# A minibinder against a Schistosoma BACK domain-containing protein

The most distinctive residue of this site is a target glutamate at the start of a helix, next to a loop whose backbone is open to hydrogen bonding. The target is a BACK domain-containing protein from Schistosoma, and the site continues across a second loop onto a largely hydrophobic helical face. All structures and outcomes here are computed, and none has been measured at the bench.

Target sequence: MAESAQLEVELKSITPEIMDTLLDYVYTGQVRVSMANVQDLLPAASLVQMEGVKVACSNFLLTEVDSSNVLGIRRFAELHNCVELEKFTRNFAACNFESVVDSEEFVCLTPEELLDLITREDLHIDNEESVYNAVMRWVYHQPIERVANLPSLLRNIRLSVMSVRFLTDVVDKDVSRFTQ

Starting binder, 74 residues: MPPGPLPRALLRFRHPVSEEELERIARIYFKLASKFVGFDEFEDFLRENYEAIGEGDYARRLVDRIRELRREAQ

Backbone model:
């Protein structure tokens, strides 16, 4: 009963344009996916269990992935159970870590999303200092709110492979800043 | 010729460290433990980190020094 009422409410949230697109697929077997419609089309297709449309949206997003959007596409894929798209975007982020951490999307990650990224052993990086710098860039974007996350984040940074110079010149200064 | 970025799991390096540098590192780790992580958890983390690169004896020296710093701070 409650689940049925919630589904009815969610179906009412599908715009006429998206509903027309879904109906066209039912009658023709074809669907046009674009950046203009994919964010509305994929959730609608998932909701009404149109796997063919969901696959078409996923394949379209695979072709559009780059360092500036991979984190958002991964989040979207996880939310809608697009398993292959999620795998692809996770691998892309690991292989392109240095450019991904420079993106505007990076500083918008949740602590859980950041932890998921930095716990990976398959990141392609020049040195472990790159992971530390990424974490601190994320923290310094909203330092009052994010400093509380630092204990859990630091446990996932391999201090033992950092240079002594980096520990003394960078890490020590950061620790002093947060101790006031 | 140096390669490009490597998988993180393959990062391996070790610097020869003097007793002065060991002291400086221990003081940084003491600050991290006291402010962010907690001493017991951080000491276990250090052991695991350095054992992974074959430097367990170095981790023992660092933990011993951190424990001395804890006693001095009491």
């Amino acid at each position: 009963m409650a689940e049925s009422a919630q589904l009815e409410v969610e179906l009412k949230s599908i715009t006429p344009e998206i509903m027309d697109t879904l109906l066209d697929y039912v009658y023709t077997g074809q669907v046009r996916v674009s950046m203009a419609n994919v964010q509305d089309l994929l959730p609608a297709a998932s909701l009404v269990q149109m796997e063919g449309v969901k696959v078409a949206c996923s394949n379209f997003l695979l072709t559009e992935v780059d360092s500036s959007n991979v984190l958002g596409i991964r989040r979207f894929a996880e939310l809608h159970n697009c398993v292959e798209l999620e795998k692809f975007t996770r691998n892309f982020a690991a292989c392109n870590f240095e450019s991904v951490v420079d993106s505007e999307e990076f500083v918008c990650l949740t602590p859980e999303e950041l932890l998921d990224l930095i716990t990976r052993e398959d990141l392609h990086i020049d040195n472990e200092e790159s992971v530390y710098n990424a974490v601190m860039r994320w923290v310094y974007h909203q330092p009052i709110e994010r400093v509380a996350n630092l204990p859990s984040l630091l446990r996932n940074i391999r201090l033992s492979v950092m240079s002594v110079r980096f520990l003394t010149d960078v890490v020590d200064k950061d620790v002093s800043r947060f101790t006031q | 010729m140096p390669p490009g970025p490597l998988p993180r799991a393959l990062l391996r390096f070790r610097h020869p460290v003097s007793e002065e540098e060991l002291e400086r590192i221990a003081r940084i780790y003491f600050k991290l433990a006291s402010k962010f992580v907690g001493f017991d958890e951080f000491e276990d983390f250090l052991r695991e980190n350095y054992e992974a690169i074959g430097e367990g004896d170095y981790a023992r020296r660092l933990v011993d020094r951190i424990r001395e710093l804890r006693r001095e701070a009491q």

The binder's N-terminal loop runs along the first target loop, where binder R8 pairs with that glutamate, E128. Binder helix 1 covers the helical face, and helix 2 meets the second loop around target L159 and S160. Each step mutates the incumbent, the best design so far, and mutations always refer to the binder.

## The second target loop and the helical face

Step 1, P5→L + F13→I + Y50→T, underperforms the starting design in silico. In the binder's loop, L5 adds target D126 to its contacts with H124 and I125, and I13 settles against target V161. On helix 2, the short threonine loses the tyrosine's contact with target S160. That loss may outweigh the gains, but the mutations cannot be separated.

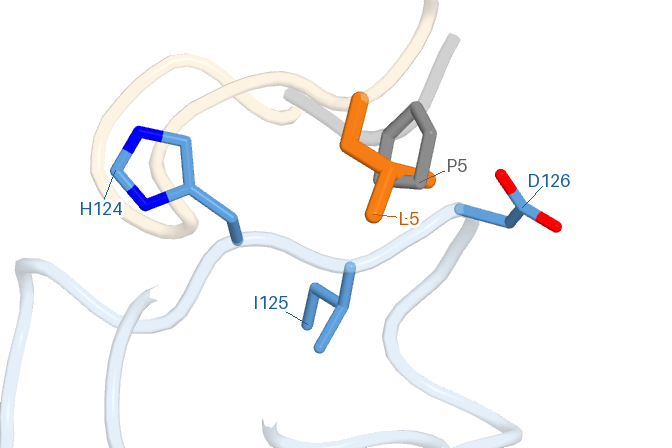
P5→L beside target H124, I125 and D126, with the old side chain gray, the new one orange and target residues blue. Here and below, any dashes link polar atoms that lie close in one sampled model; the discussion ignores those that don't recur across predictions.

Step 2, E21→K + I28→R, underperforms by a wide margin. In the incumbent, these helix 1 residues rest on the target, E21 on V164 and I28 on L167, T168 and D172. The variant cannot be placed reliably, though a long, charged arginine seems a poor match for the partly hydrophobic patch under position 28.

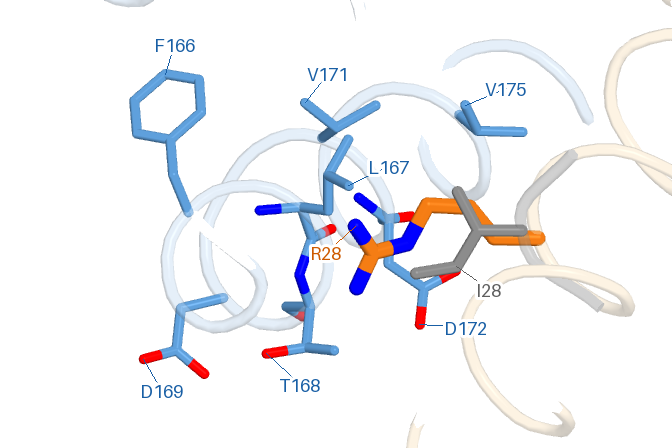
I28→R laid onto the earlier pose, near target L167, T168, V171 and D172.

Step 3 brings K31→E + Y50→E and also underperforms heavily, with no dependable binding mode. Binder K31 normally forms a salt bridge with target D172, so reversing its charge plausibly turns attraction into repulsion. The aromatic ring against target S160 disappears at the same time.

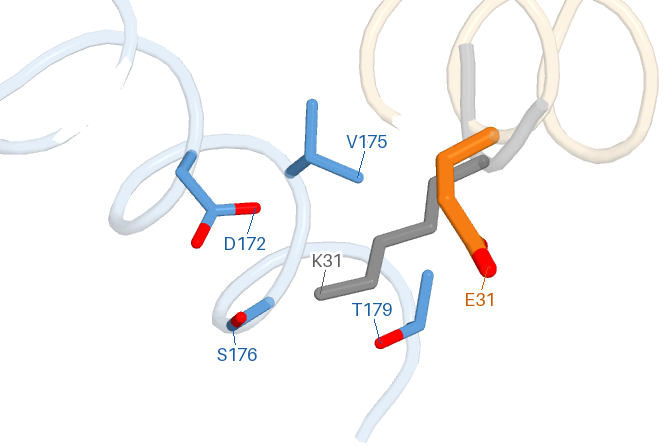
K31→E with target D172, V175, S176 and T179.

In step 4, P7→F + I28→H + V37→Y underperforms severely. The incumbent's P7 lies against target H124, while its V37, on helix 1, only grazes P151 and R155. Larger rings at those positions or a polar histidine at 28 could be responsible, but the variant's placement is too uncertain to say.

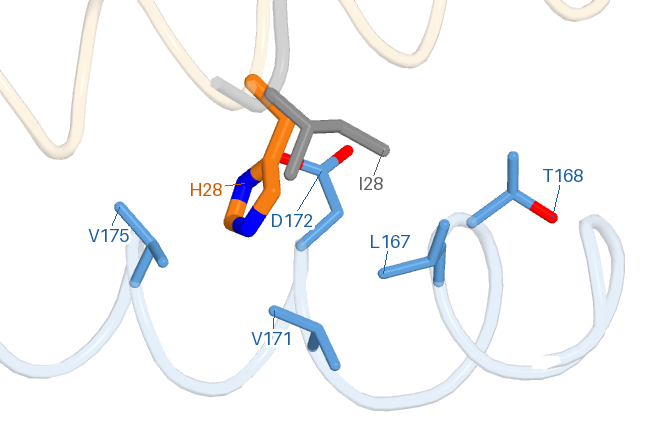
I28→H superimposed on the earlier pose, with target L167, T168, V171 and D172.

Step 5, Y29→I alone, underperforms in silico. Either side chain reaches target L159 from helix 1, but the neighbouring contacts change: binder L32 gains L154 and L159, while binder R24 loses T168 and F36 loses V175. The tyrosine's bulk may help seat the helix in a way the shorter, branched isoleucine cannot.

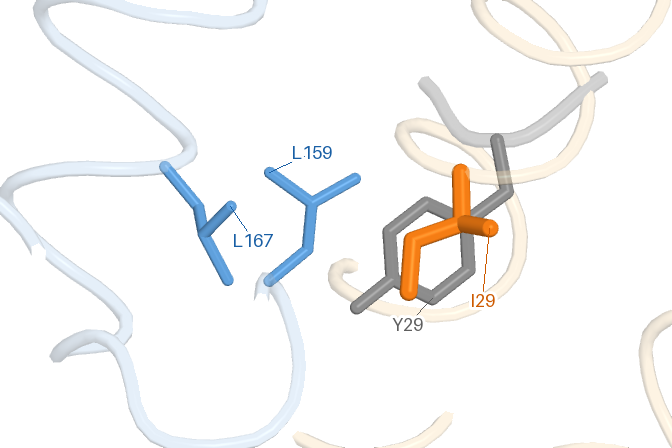
Y29→I near target L159 and L167.

## The binder's N-terminal loop and helix 2

Step 6, R8→L + I53→K, underperforms greatly. Besides pairing with target E128, the incumbent's R8 donates hydrogen bonds to the backbone of target I118, R120 and N156. A leucine side chain can do none of this. Since I53 on helix 2 only brushes target S160 and V161, losing the arginine is the likelier cause, although there is no trustworthy pose to check.

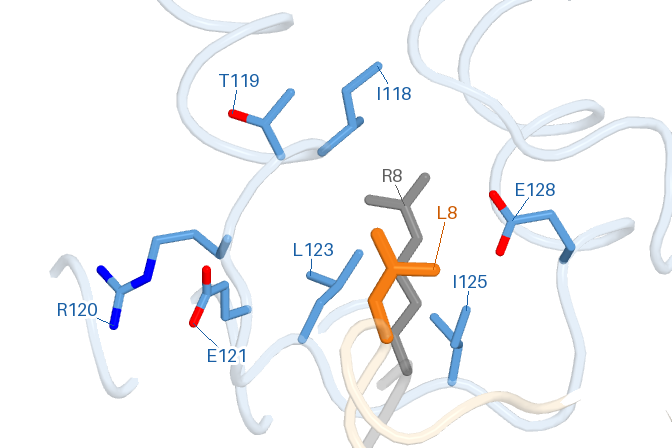
R8→L among target I118, R120, E121, I125 and E128.

Step 7 combines R8→Y + I28→F + F45→L and underperforms by a large margin. It removes the arginine's charge, enlarges the side chain facing target L167, and trims a helix 2 residue that lies on target R155 and L159. No convincing complex emerges, so the blame cannot be divided.

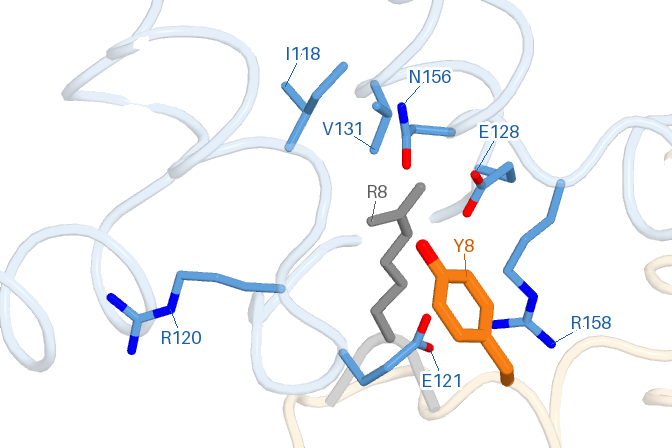
R8→Y laid onto the earlier pose, with target I118, R120, E128, N156 and R158.

With L11→V + L32→Q + Y50→W, step 8 underperforms sharply, and its position on the target is unresolved. In the incumbent, L11 covers target I125, N127 and E128, L32 meets V175, and Y50 meets S160. Shortening the first, making the second polar or enlarging the third could each spoil the fit.

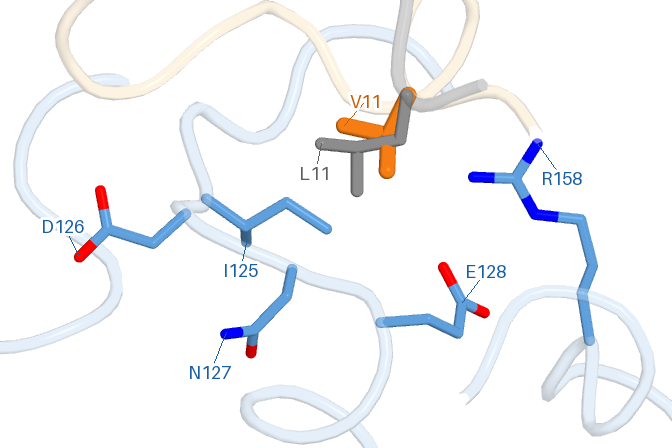
L11→V beside target I125, N127, E128 and R158.

Step 9, F13→R, outperforms in silico and becomes the incumbent. The phenylalanine in the binder's loop only skims target S160 and V161, whereas the arginine lies along V161 and M162 and hydrogen-bonds to the M162 backbone. This stretch of target loop appears to suit a flexible side chain with a donor at its tip.

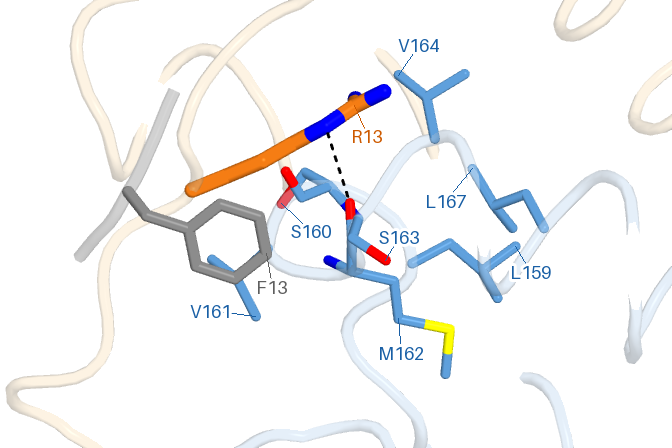
F13→R next to target S160, V161 and M162.

Step 10, I28→K + Y50→P + I53→S, badly underperforms the new incumbent and yields no reliable pose. Lysine brings charge to the patch around target L167, proline may distort helix 2 where Y50 meets target S160, and serine removes hydrophobic bulk that now rests on target S160 and V161. Any of these could contribute.

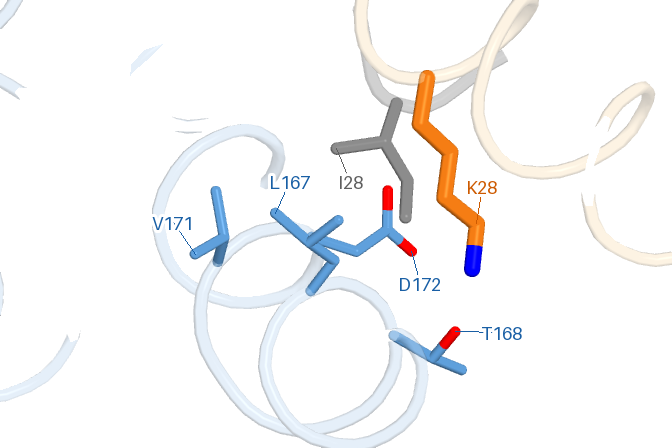
I28→K with target L167, T168, V171 and D172.

Step 11, R13 retained, adds L6→R + F45→L + N49→Q, which outperforms in silico and is carried forward. Binder N49 already hydrogen-bonds to the backbone of target L159, but the longer glutamine also reaches that of I157 and S160 and lies against R158. Binder L45 keeps target R155 and gives up L159, while position 6 retains its main-chain bond to target I125. The glutamine is an attractive explanation, though it is never tested alone.

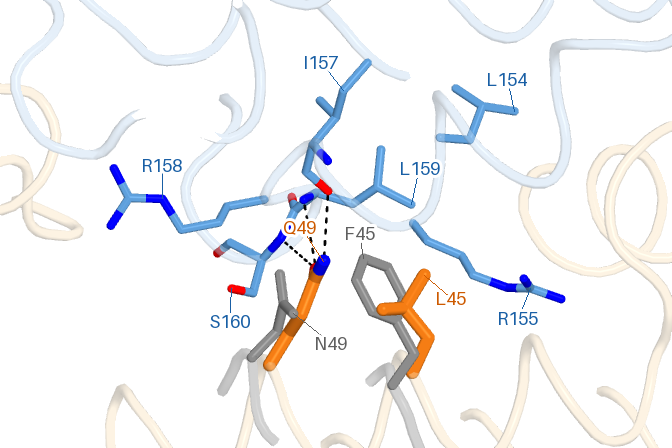
N49→Q and F45→L against target R155, I157, R158, L159 and S160.

In step 12, P5→A + R8→Y + I53→M underperforms. Binder Y8 keeps only a contact with target R158, A5 lets go of target H124 and I125, and M53 still meets target S160. Binder R6 abandons its main-chain bond and takes over part of the old R8 role, engaging target E128 and the I118 backbone. This substitution may explain why the setback is milder than in step 7, although the accompanying mutations differ too.

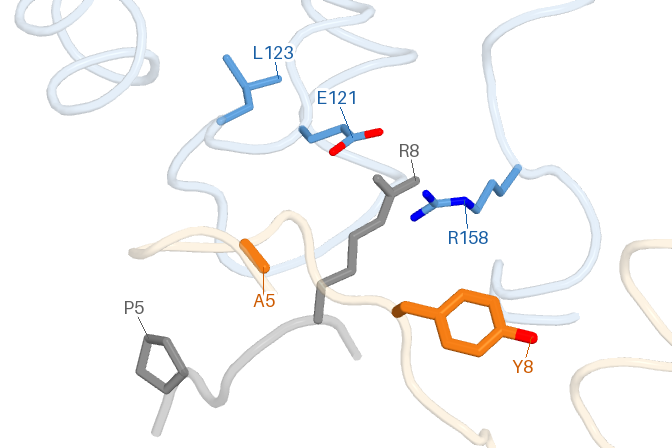
R8→Y and P5→A near target E121, L123 and R158, with the old binder laid onto the new pose.

## Helix 3 and the contacts with the target backbone

Step 13, A59→G, performs about level with the incumbent and is not kept. Neither residue makes a lasting contact with the target from this position in helix 3, and a new contact between binder E41 and target R155 brings no evident benefit.

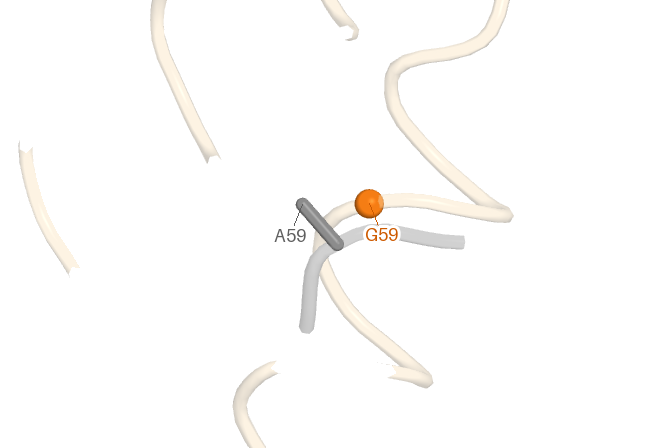
A59→G, with no target residue close enough to be drawn.

Step 14, R6→K, makes no appreciable difference, so R6 stays. Both residues bond to target I125 through the main chain, an interaction that needs no particular side chain.

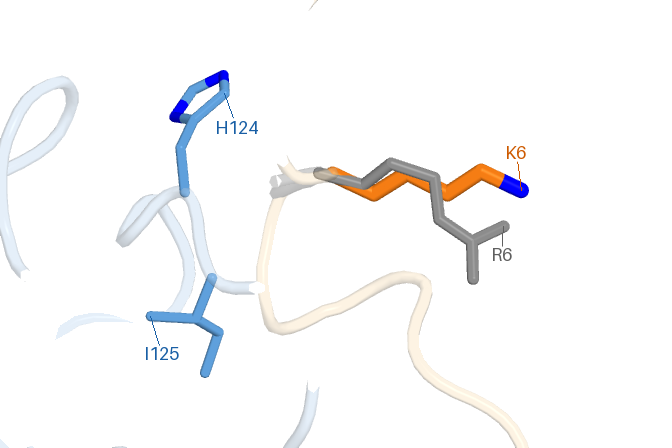
R6→K beside target H124 and I125.

Step 15, L11→Q + K35→I + Q49→I, underperforms steeply in silico. Binder Q11 gains a hydrogen bond to the backbone of target I125, and I35 on helix 1 trades a bond to the target's F178 backbone for contacts with P151 and T179. Isoleucine at 49 loses the glutamine's whole hydrogen-bond network and scarcely reaches target S160. That loss is the most plausible cause, and it agrees with step 11.

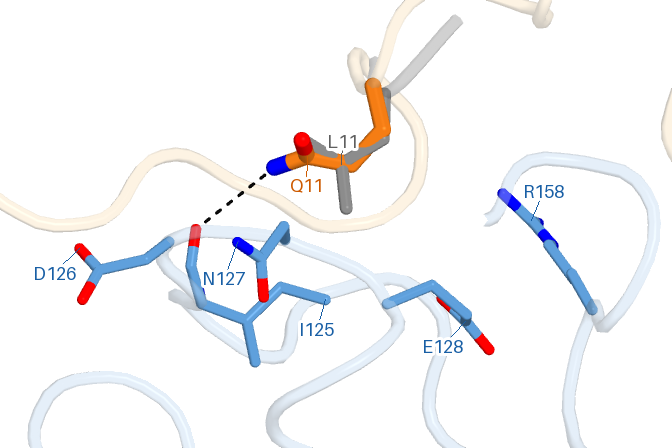
L11→Q with target I125, D126, N127 and E128.

## Along binder helix 1

Step 16, R24→I + K35→A, outperforms in silico and becomes the incumbent. Binder I24 retains only a glancing contact with target T168, A35 cannot make the lysine's bond to the target's F178 backbone, and K31 loses its contact with target V175. These losses do not explain the improvement. Alanine's preference for helices might help, but that is conjecture.

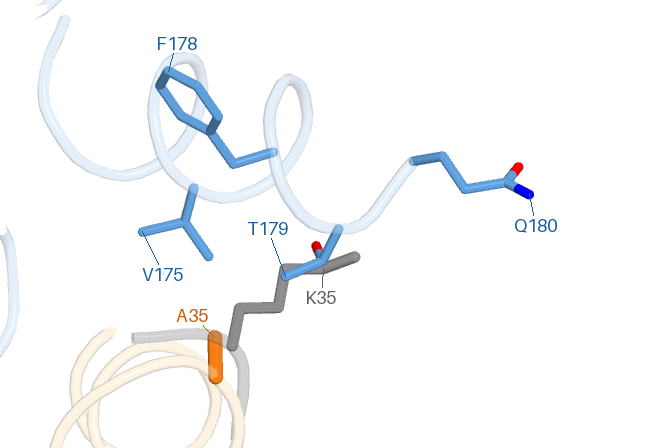
K35→A near target V175, F178, T179 and Q180.

Step 17, E21→F + F36→L + V37→A, underperforms by a wide margin. Binder F21 adds target L167 to its contact with V164, and A37 loses a marginal contact with target R155. At position 36, the phenylalanine nestles among target L150, L154, V175 and F178, whereas the leucine sits against P151, S152 and R155. Binder I25 and I28 also change partners, suggesting that the helix shifts, perhaps because the ring no longer anchors it.

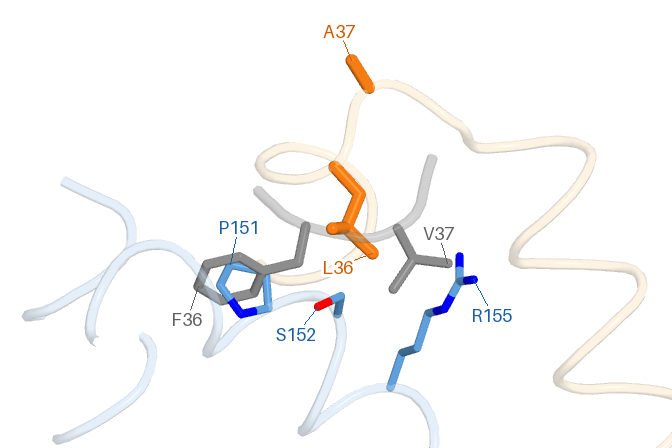
F36→L and V37→A near target P151, S152 and R155, with the old binder laid onto the new pose.

Step 18, R6→L + K31→R, roughly ties with the incumbent and is not adopted. Binder L6 preserves the main-chain bond to target I125, and R31 preserves the salt bridge with target D172. The arginine also touches target V175 and hydrogen-bonds to S176, with no net gain for the pair.

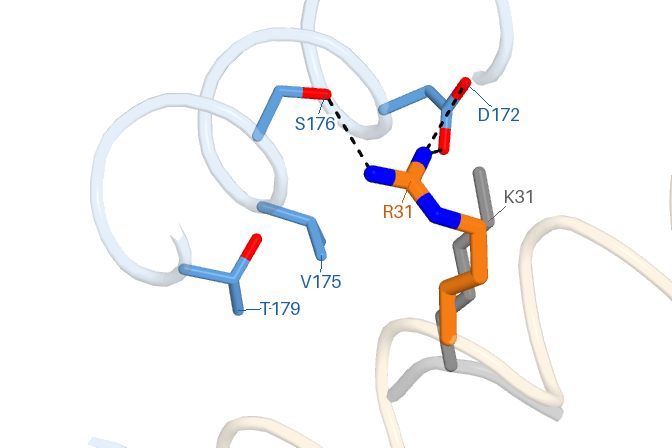
K31→R with target D172, V175, S176 and T179.

## The interface as a whole

The best design is the one from step 16, which far outperforms the start in silico. It carries L6→R + F13→R + R24→I + K35→A + F45→L + N49→Q, and its interface is predicted with confidence.

Final sequence: MPPGPRPRALLRRRHPVSEEELEIIARIYFKLASAFVGFDEFEDLLREQYEAIGEGDYARRLVDRIRELRREAQ

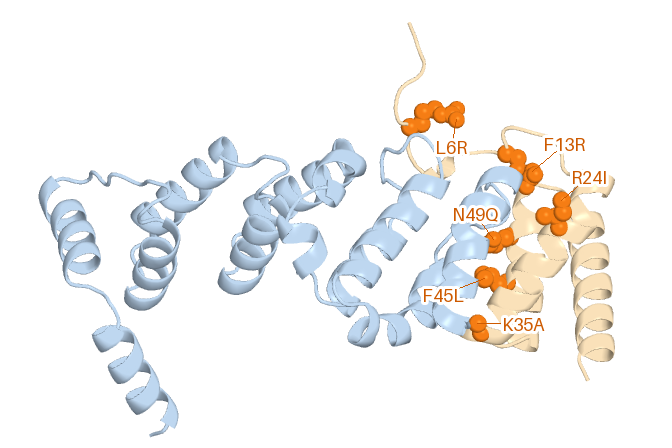
The whole final complex, with the target pale blue, the binder pale orange and side chains that differ from the start as orange spheres.

Along the target's loops, the predictions favor long polar side chains that hydrogen-bond to exposed backbone. On the binder, these are an arginine at 8 that also pairs with target E128, a glutamine at 49 for target I157, L159 and S160, and an arginine at 13, which in the final design bonds to the target's S160 backbone. Only the gain at 13 is isolated by a single mutation. Binder position 6 works through its main chain and accepts leucine, arginine or lysine.

On the helical face, the predictions favor hydrophobic side chains from the binder: aliphatic I28 and L32, and aromatic Y29 and F36. Beside them, lysine or arginine at 31 suits target D172, while the long basic side chains at binder 24 and 35 are dispensable. The changes to avoid, judged mostly from combined mutations, are removing the binder's donors at 8 or 49, putting charge or a ring at 28, making 31 acidic or 32 polar, shrinking the aromatics at 29 or 36, and replacing Y50.